Side-chain replacements in a nanobody against a helix-turn-helix regulator

The binder covers a surface made mainly of two helices and the loop between them, rich in glutamate and arginine. It belongs to a helix-turn-helix transcriptional regulator from Bacillaceae. All structures and binding effects here are computed, and none has been tested by experiment.

Target sequence: MKKDKTLYAGEAIRRLREAQGMIQEELAHYSKLDRSFISDLERNVKTPSLSTIFKLAKGLKMEPEEVVKEIKKDNPDFDSNFEKEKDRSP

Starting nanobody: EVQLVESGGGLVQPGGSLRLSCAASGFTFSSYTMHWVRQAPGKGLEWIGRIDPGGSTKYAPSLKSLVTISRDNSKNTLYLQMNSLRAEDTATYYCVRGGTSGSKDGGDHWGQGTTVTVSS

Here is the predicted structure of the unmutated complex.
């Protein structure tokens, strides 16, 4: 089974949450997400949808684009992460 | 090792007040944001509020008028004052220290909880 194009959002979400002194339950409360789902996101078990990013941003009191910017820091080569063999000559 | 021990729970009548305490040890208490979380029987965990090292507080909006979180850093103790208690406030109440990314024991740390029962 092939699992391409995993967006690694978990560490960024955790950094943003911990920078504000939040536990996962607090973020769950403000983002209107289940705590278990936040745990799955932070462990990279699940990838956030765009809707989830907006909910996380609300809970973190950030703009959605700032959450994405932080996620981007952990995915500097995202285009090449789509396929491992993307760097073919022909 | 991190230890959090809640106390002060018990049976209280509707409309009553109760103050819970959480004795902390094994870490620099004054440097951490501390939280209260509760779990009613058969329900999920509900975040109540937090207090930062400098004393700034935040609360769940539905509970803001009913609870006050405080800390005494000289006693390594976190407090939760609850007023106007109702049956729906029956729960186990947990003291929680947030984790940090710099430590391998950096997950959240929880006490064992203290049970509050609001009943006539």
């Amino acid at each position: 089974m092939k699992k391409d194009k995993t967006l690694y959002a978990g560490e960024a979400i955790r950094r943003l949450r911990e920078a504000q002194g939040m536990i996962q339950e607090e973020l769950a409360h403000y983002s209107k997400l289940d705590r278990s789902f936040i745990s799955d996101l932070e462990r990279n078990v699940k990838t956030p949808s765009l809707s989830t990013i907006f909910k996380l941003a609300k809970g973190l009191k950030m703009e959605p684009e700032e959450v994405v910017k932080e996620i981007k820091k952990d995915n500097p080569d995202f285009d090449s992460n789509f396929e491992k063999e993307k760097d073919r000559s022909p | 090792e991190v230890q959090l021990v809640e106390s002060g729970g018990g049976l209280v009548q509707p409309g009553g007040s109760l103050r819970l305490s959480c004795a902390a040890s094994g870490f620099t208490f004054s440097s951490y944001t501390m939280h209260w979380v509760r779990q009613a029987p058969g329900k999920g965990l509900e975040w109540i509020g937090r207090i930062d090292p400098g004393g700034s507080t935040k609360y769940a909006p539905s509970l803001k008028s009913l609870v006050t979180i405080s800390r005494d850093n000289s006693k390594n103790t976190l407090y939760l004052q609850m007023n106007s208690l109702r049956a729906e406030d029956t729960a186990t109440y947990y003291c929680v220290r947030g984790g940090t990314s710099g430590s391998k024991d950096g997950g959240d740390h929880w006490g064992q909880g203290t049970t509050v029962t609001v009943s006539s």

Numbering runs sequentially along each chain, without an antibody scheme. Each mutant is compared with the parent sequence, the best design so far.

Q: Would dropping Gly106 to Ser from the panel mean missing a better binder?

A: Yes, it is predicted to bind better. This CDR3 position only grazes target Arg14 and Glu18, before and after. Elsewhere, binder Asp108 gains a salt bridge to target Arg17 and a hydrogen bond to the target's Gln24 backbone, while binder Pro61 leaves target His29. The benefit may therefore come indirectly, through loop shape. Ser106 joins the parent sequence.

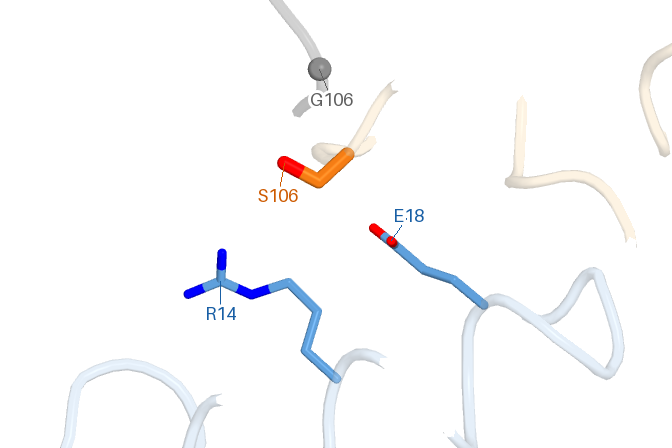
Gly106 to Ser beside target Arg14 and Glu18, with the old side chain gray, the new one orange and target residues blue. The close-ups each come from a single predicted structure, whose polar contacts are dashed; the text goes by what most predictions agree on, which may be fewer bonds.

Q: Does Gly98 to Ala push affinity up or down?

A: Up, by prediction. In CDR3, glycine scarcely reaches target Ile23, whereas alanine rests against target Gly21, and binder Ser101 gains contact with target Arg15. The added methyl probably fills a small space over the target's loop. Ala98 is carried forward.

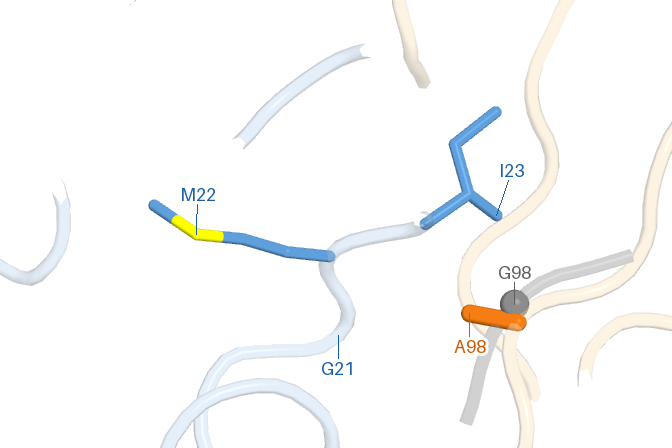
Gly98 to Ala beside target Gly21, Met22 and Ile23.

Q: Should Ser101 to Val be considered a downgrade from the parent sequence?

A: No, it is modelled as a lateral move. This CDR3 serine lies against target Arg15, and valine also reaches Glu18 and Ala19. The wider contact brings no evident benefit, so serine stays.

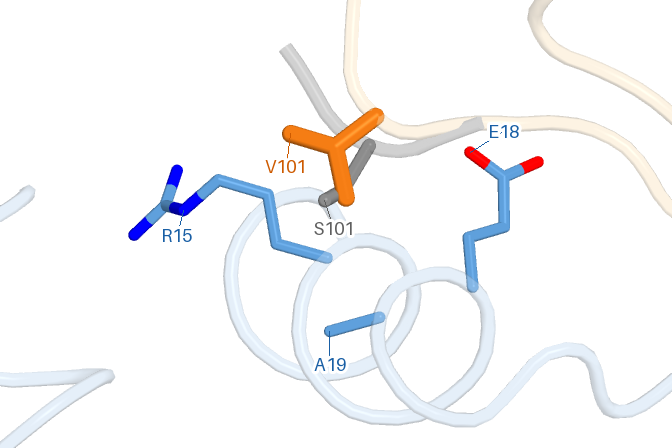
Ser101 to Val beside target Arg15, Glu18 and Ala19.

Q: If we change Ser101 to Pro, does binding suffer?

A: No, predicted binding improves. Proline extends the contact from target Arg15 to Glu18 and Ala19, just as valine does, so contacts alone cannot explain the gain. Its ring may hold the backbone in a shape that suits this helix. Pro101 enters the parent sequence.

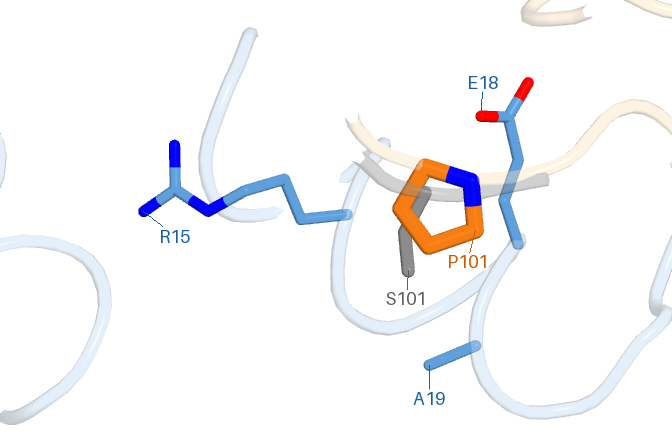
Ser101 to Pro beside target Arg15, Glu18 and Ala19.

Q: Verdict on Gly107 to Val?

A: Strongly detrimental, as computed. The backbone of this CDR3 glycine hydrogen-bonds to target Glu18, while valine makes no lasting contact. Binder Asp108 also loses its bond to target Gln24, although binder Pro61 returns to target His29. The loop may need a turn that a branched residue cannot easily adopt. Glycine stays.

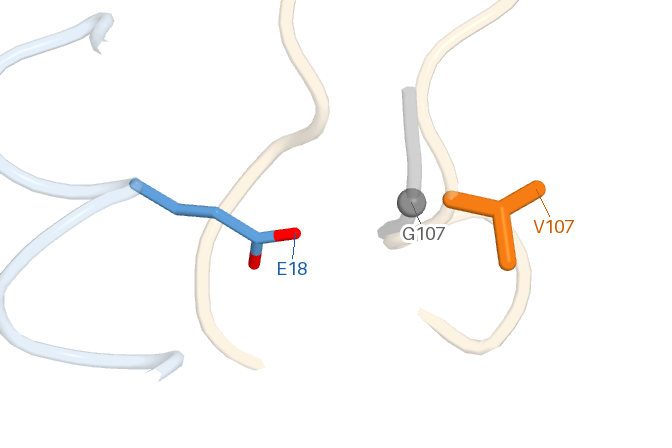
Gly107 to Val beside target Glu18.

Q: What happens to affinity when Gly99 to Arg is introduced?

A: Predicted affinity falls sharply. This CDR3 glycine only brushes target Glu18. Arginine lies against that glutamate and forms a salt bridge, but brings its positive charge near target Arg14. Binder Pro61 regains target His29, while binder His35, Ala98 and Gly107 lose their respective contacts with target Glu26, Gly21 and Glu18. The disruption seems to outweigh the new bridge, and the mutant is set aside.

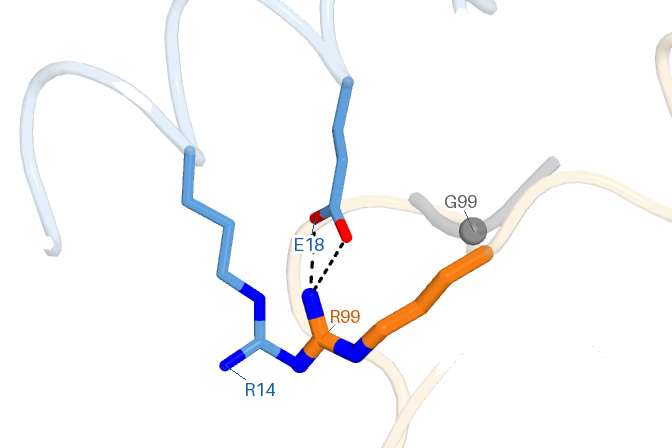
Gly99 to Arg beside target Arg14 and Glu18.

Q: Would leaving out Gly99 to Ser cost us a better binder?

A: No, predicted binding declines steeply, so glycine remains. Serine touches and hydrogen-bonds to target Glu18, but binder Gly107 again loses its bond there. Binder Asp108 is no longer near Glu18 and loses its bond to target Gln24. Since small and large replacements both fare badly, the loop probably needs glycine's compactness or backbone freedom.

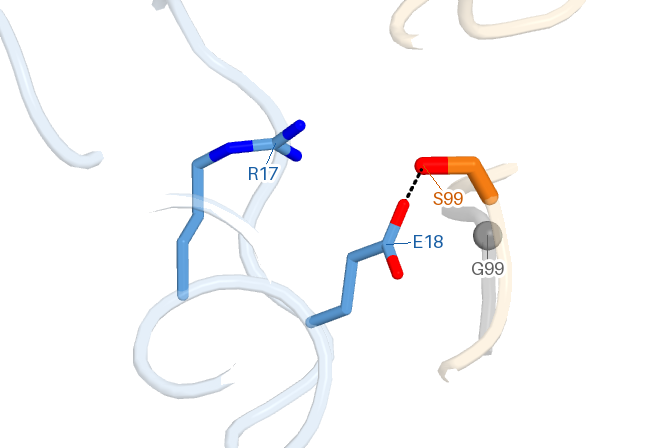
Gly99 to Ser beside target Arg17 and Glu18.

Q: Does Thr100 to Gln move affinity up or down?

A: Neither, the prediction suggests. Both residues merely skim target Glu18, so this CDR3 side chain appears to contribute little. The parent sequence keeps threonine.

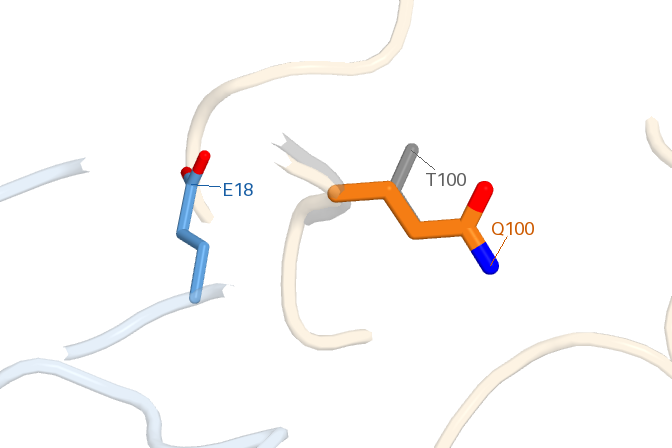
Thr100 to Gln beside target Glu18.

Q: Is Asp108 to Phe a downgrade from the parent sequence?

A: Yes, a large predicted downgrade. This CDR3 aspartate pairs with target Arg17, rests on Ile23 and hydrogen-bonds to the Gln24 backbone, despite the like charges of target Glu18 and Glu25 nearby. Phenylalanine can supply neither polar link. The mutant cannot be placed reliably on the target, so its contacts are unknown, and it is not kept.

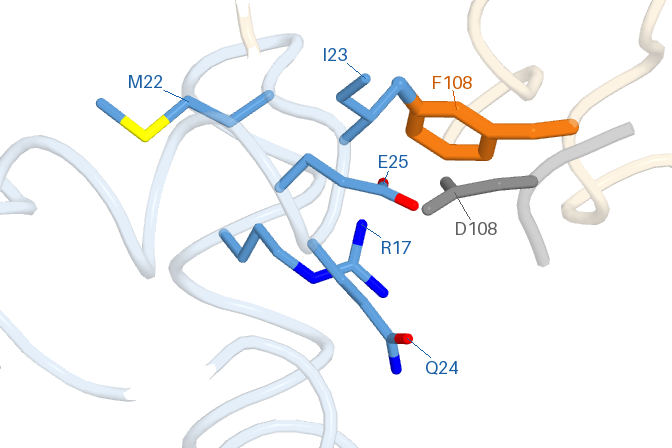
Asp108 to Phe beside target Arg17, Ile23, Gln24 and Glu25.

Q: If we make Lys58 to Asn, does binding suffer?

A: No, it is expected to hold steady. This CDR2 lysine sits near the like charge of target Lys61, whereas asparagine hydrogen-bonds to target Tyr30. The exchange looks favorable, and the contacts do not explain the lack of gain. Lysine stays.

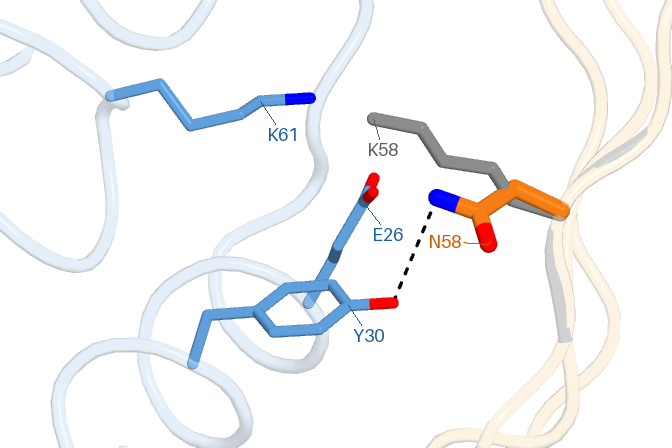
Lys58 to Asn beside target Glu26, Tyr30 and Lys61.

Q: Verdict on Asp108 to Trp?

A: Highly detrimental in the model, with no dependable bound arrangement. The bulky, uncharged ring presumably fits poorly where aspartate links target Arg17 and Gln24. The parent sequence is unchanged.

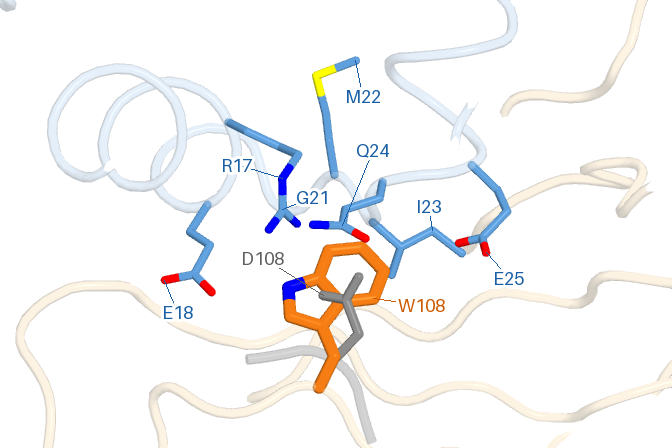
Asp108 to Trp, laid onto the parent's pose, beside target Arg17, Glu18, Ile23, Gln24 and Glu25.

Q: What happens to affinity with Asp108 to Asn?

A: Computed affinity falls a long way. Asparagine keeps the contact with target Ile23 and removes the like charge near Glu18 and Glu25, but loses the links to Arg17 and Gln24. As it nearly matches aspartate in size, the negative charge is probably what matters. Aspartate is retained.

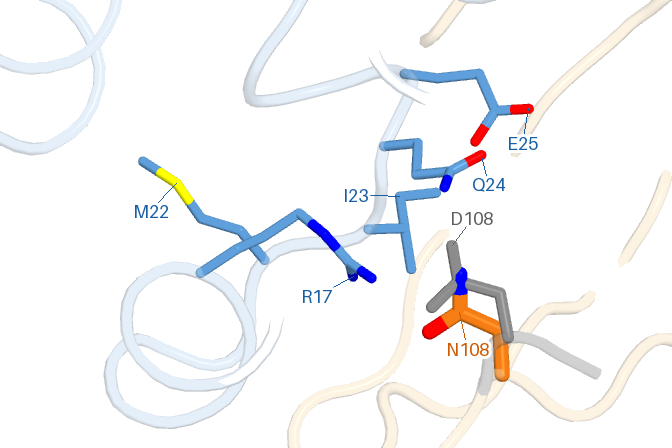
Asp108 to Asn beside target Arg17, Ile23, Gln24 and Glu25.

Q: Would dropping Pro101 to Trp mean missing a better binder?

A: No, modelled binding declines greatly, so it is dropped. Proline lies on target Arg15, Glu18 and Ala19. Tryptophan instead covers target Glu11, Arg14 and Arg15, with its backbone bonding to Glu18. The shift along the helix and the loss of proline's rigidity may both contribute.

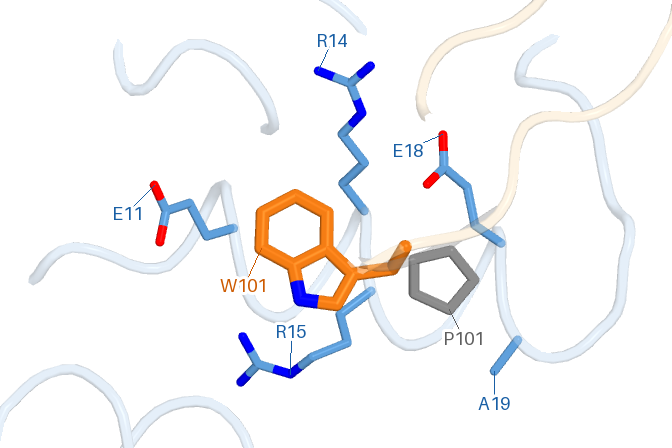
Pro101 to Trp beside target Glu11, Arg14, Arg15, Glu18 and Ala19.

Q: Does Arg50 to Leu push affinity up or down?

A: Far down, by prediction. This CDR2 arginine lies along target Glu26, forms a salt bridge with it and hydrogen-bonds to the target's Gln20 backbone. Leucine hardly reaches Glu26, and binder Thr33 loses contact with target Gly21. Reach and positive charge both seem useful here, and arginine stays.

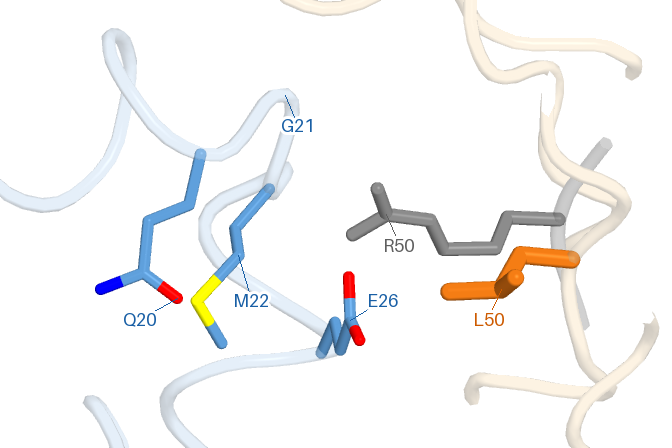
Arg50 to Leu beside target Gln20, Gly21, Met22 and Glu26.

Q: Should His35 to Ile count as a downgrade?

A: Yes, a severe one is predicted. This CDR1 histidine hydrogen-bonds to the target's Gly21 backbone and nestles against Met22, Ile23 and Glu26. The isoleucine side chain cannot make that bond, which may be why the mutant has no convincing placement. Histidine remains.

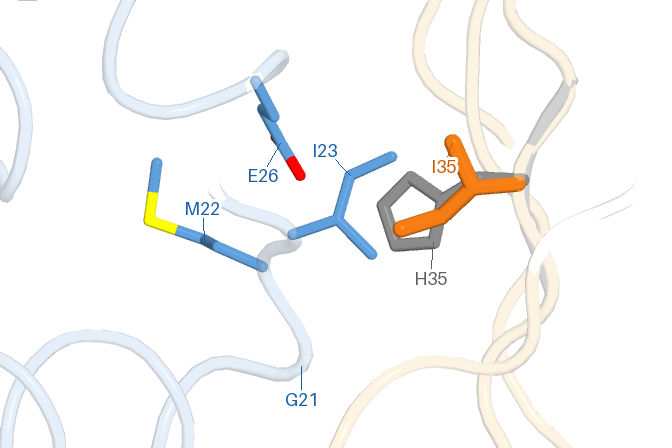
His35 to Ile, laid onto the parent's pose, beside target Gly21, Met22, Ile23 and Glu26.

Q: If we change Pro101 to Lys, does binding suffer?

A: Yes, predicted binding suffers. Lysine keeps contact with target Ala19 but gives up Arg15 and Glu18. Its flexible chain probably offers neither proline's compact fit nor its backbone restraint, and proline stays.

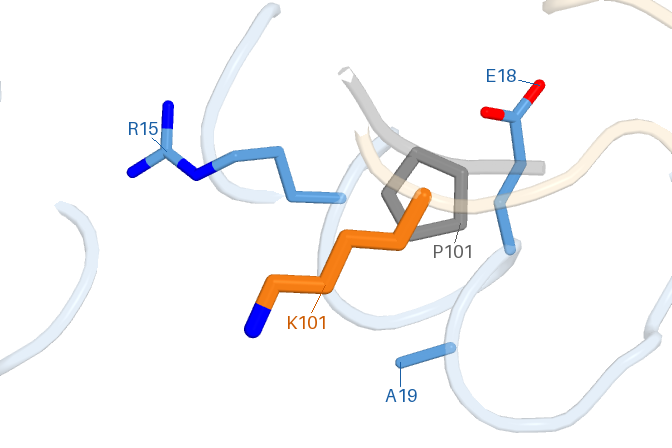
Pro101 to Lys beside target Arg15, Glu18 and Ala19.

The best design combines Gly106 to Ser, Gly98 to Ala and Ser101 to Pro. It is predicted to bind far better than the start, with moderate confidence in its modelled interface.

Final nanobody: EVQLVESGGGLVQPGGSLRLSCAASGFTFSSYTMHWVRQAPGKGLEWIGRIDPGGSTKYAPSLKSLVTISRDNSKNTLYLQMNSLRAEDTATYYCVRAGTPGSKDSGDHWGQGTTVTVSS

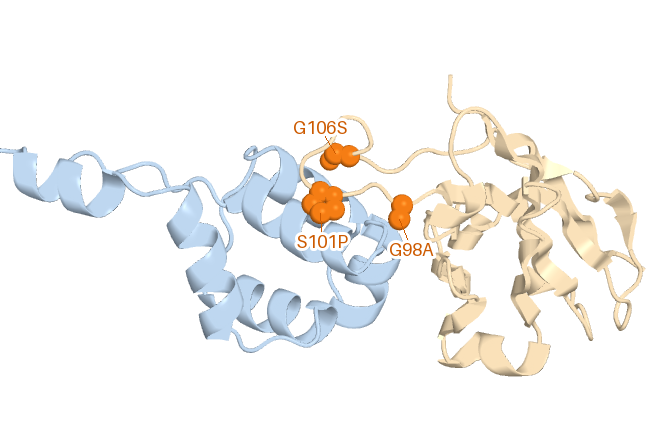
The final complex, with the target pale blue, the binder pale orange and side chains that differ from the start as orange spheres.

Against this target, the predictions favor polar anchors around the loop between the helices. Binder Asp108 supplies a small acid for target Arg17, binder Arg50 a long basic chain for target Glu26, and binder His35 a hydrogen-bonding ring for target Gly21. The binder's framework residues Val37, Leu45, Trp47 and Trp110 pack around target Glu25, though no mutant tests them.

In CDR3, the predictions favor a small alanine at 98, a rigid proline at 101, glycines at 99 and 107, and serine at 106, which hydrogen-bonds to target Glu18 in the final model. Binder positions 58 and 100 each tolerate the one replacement tried. The predictions argue against trading the anchors for hydrophobic residues, neutralizing Asp108, putting long or bulky residues at 101, or adding side chains at 99 and 107, even when a replacement makes an attractive new contact.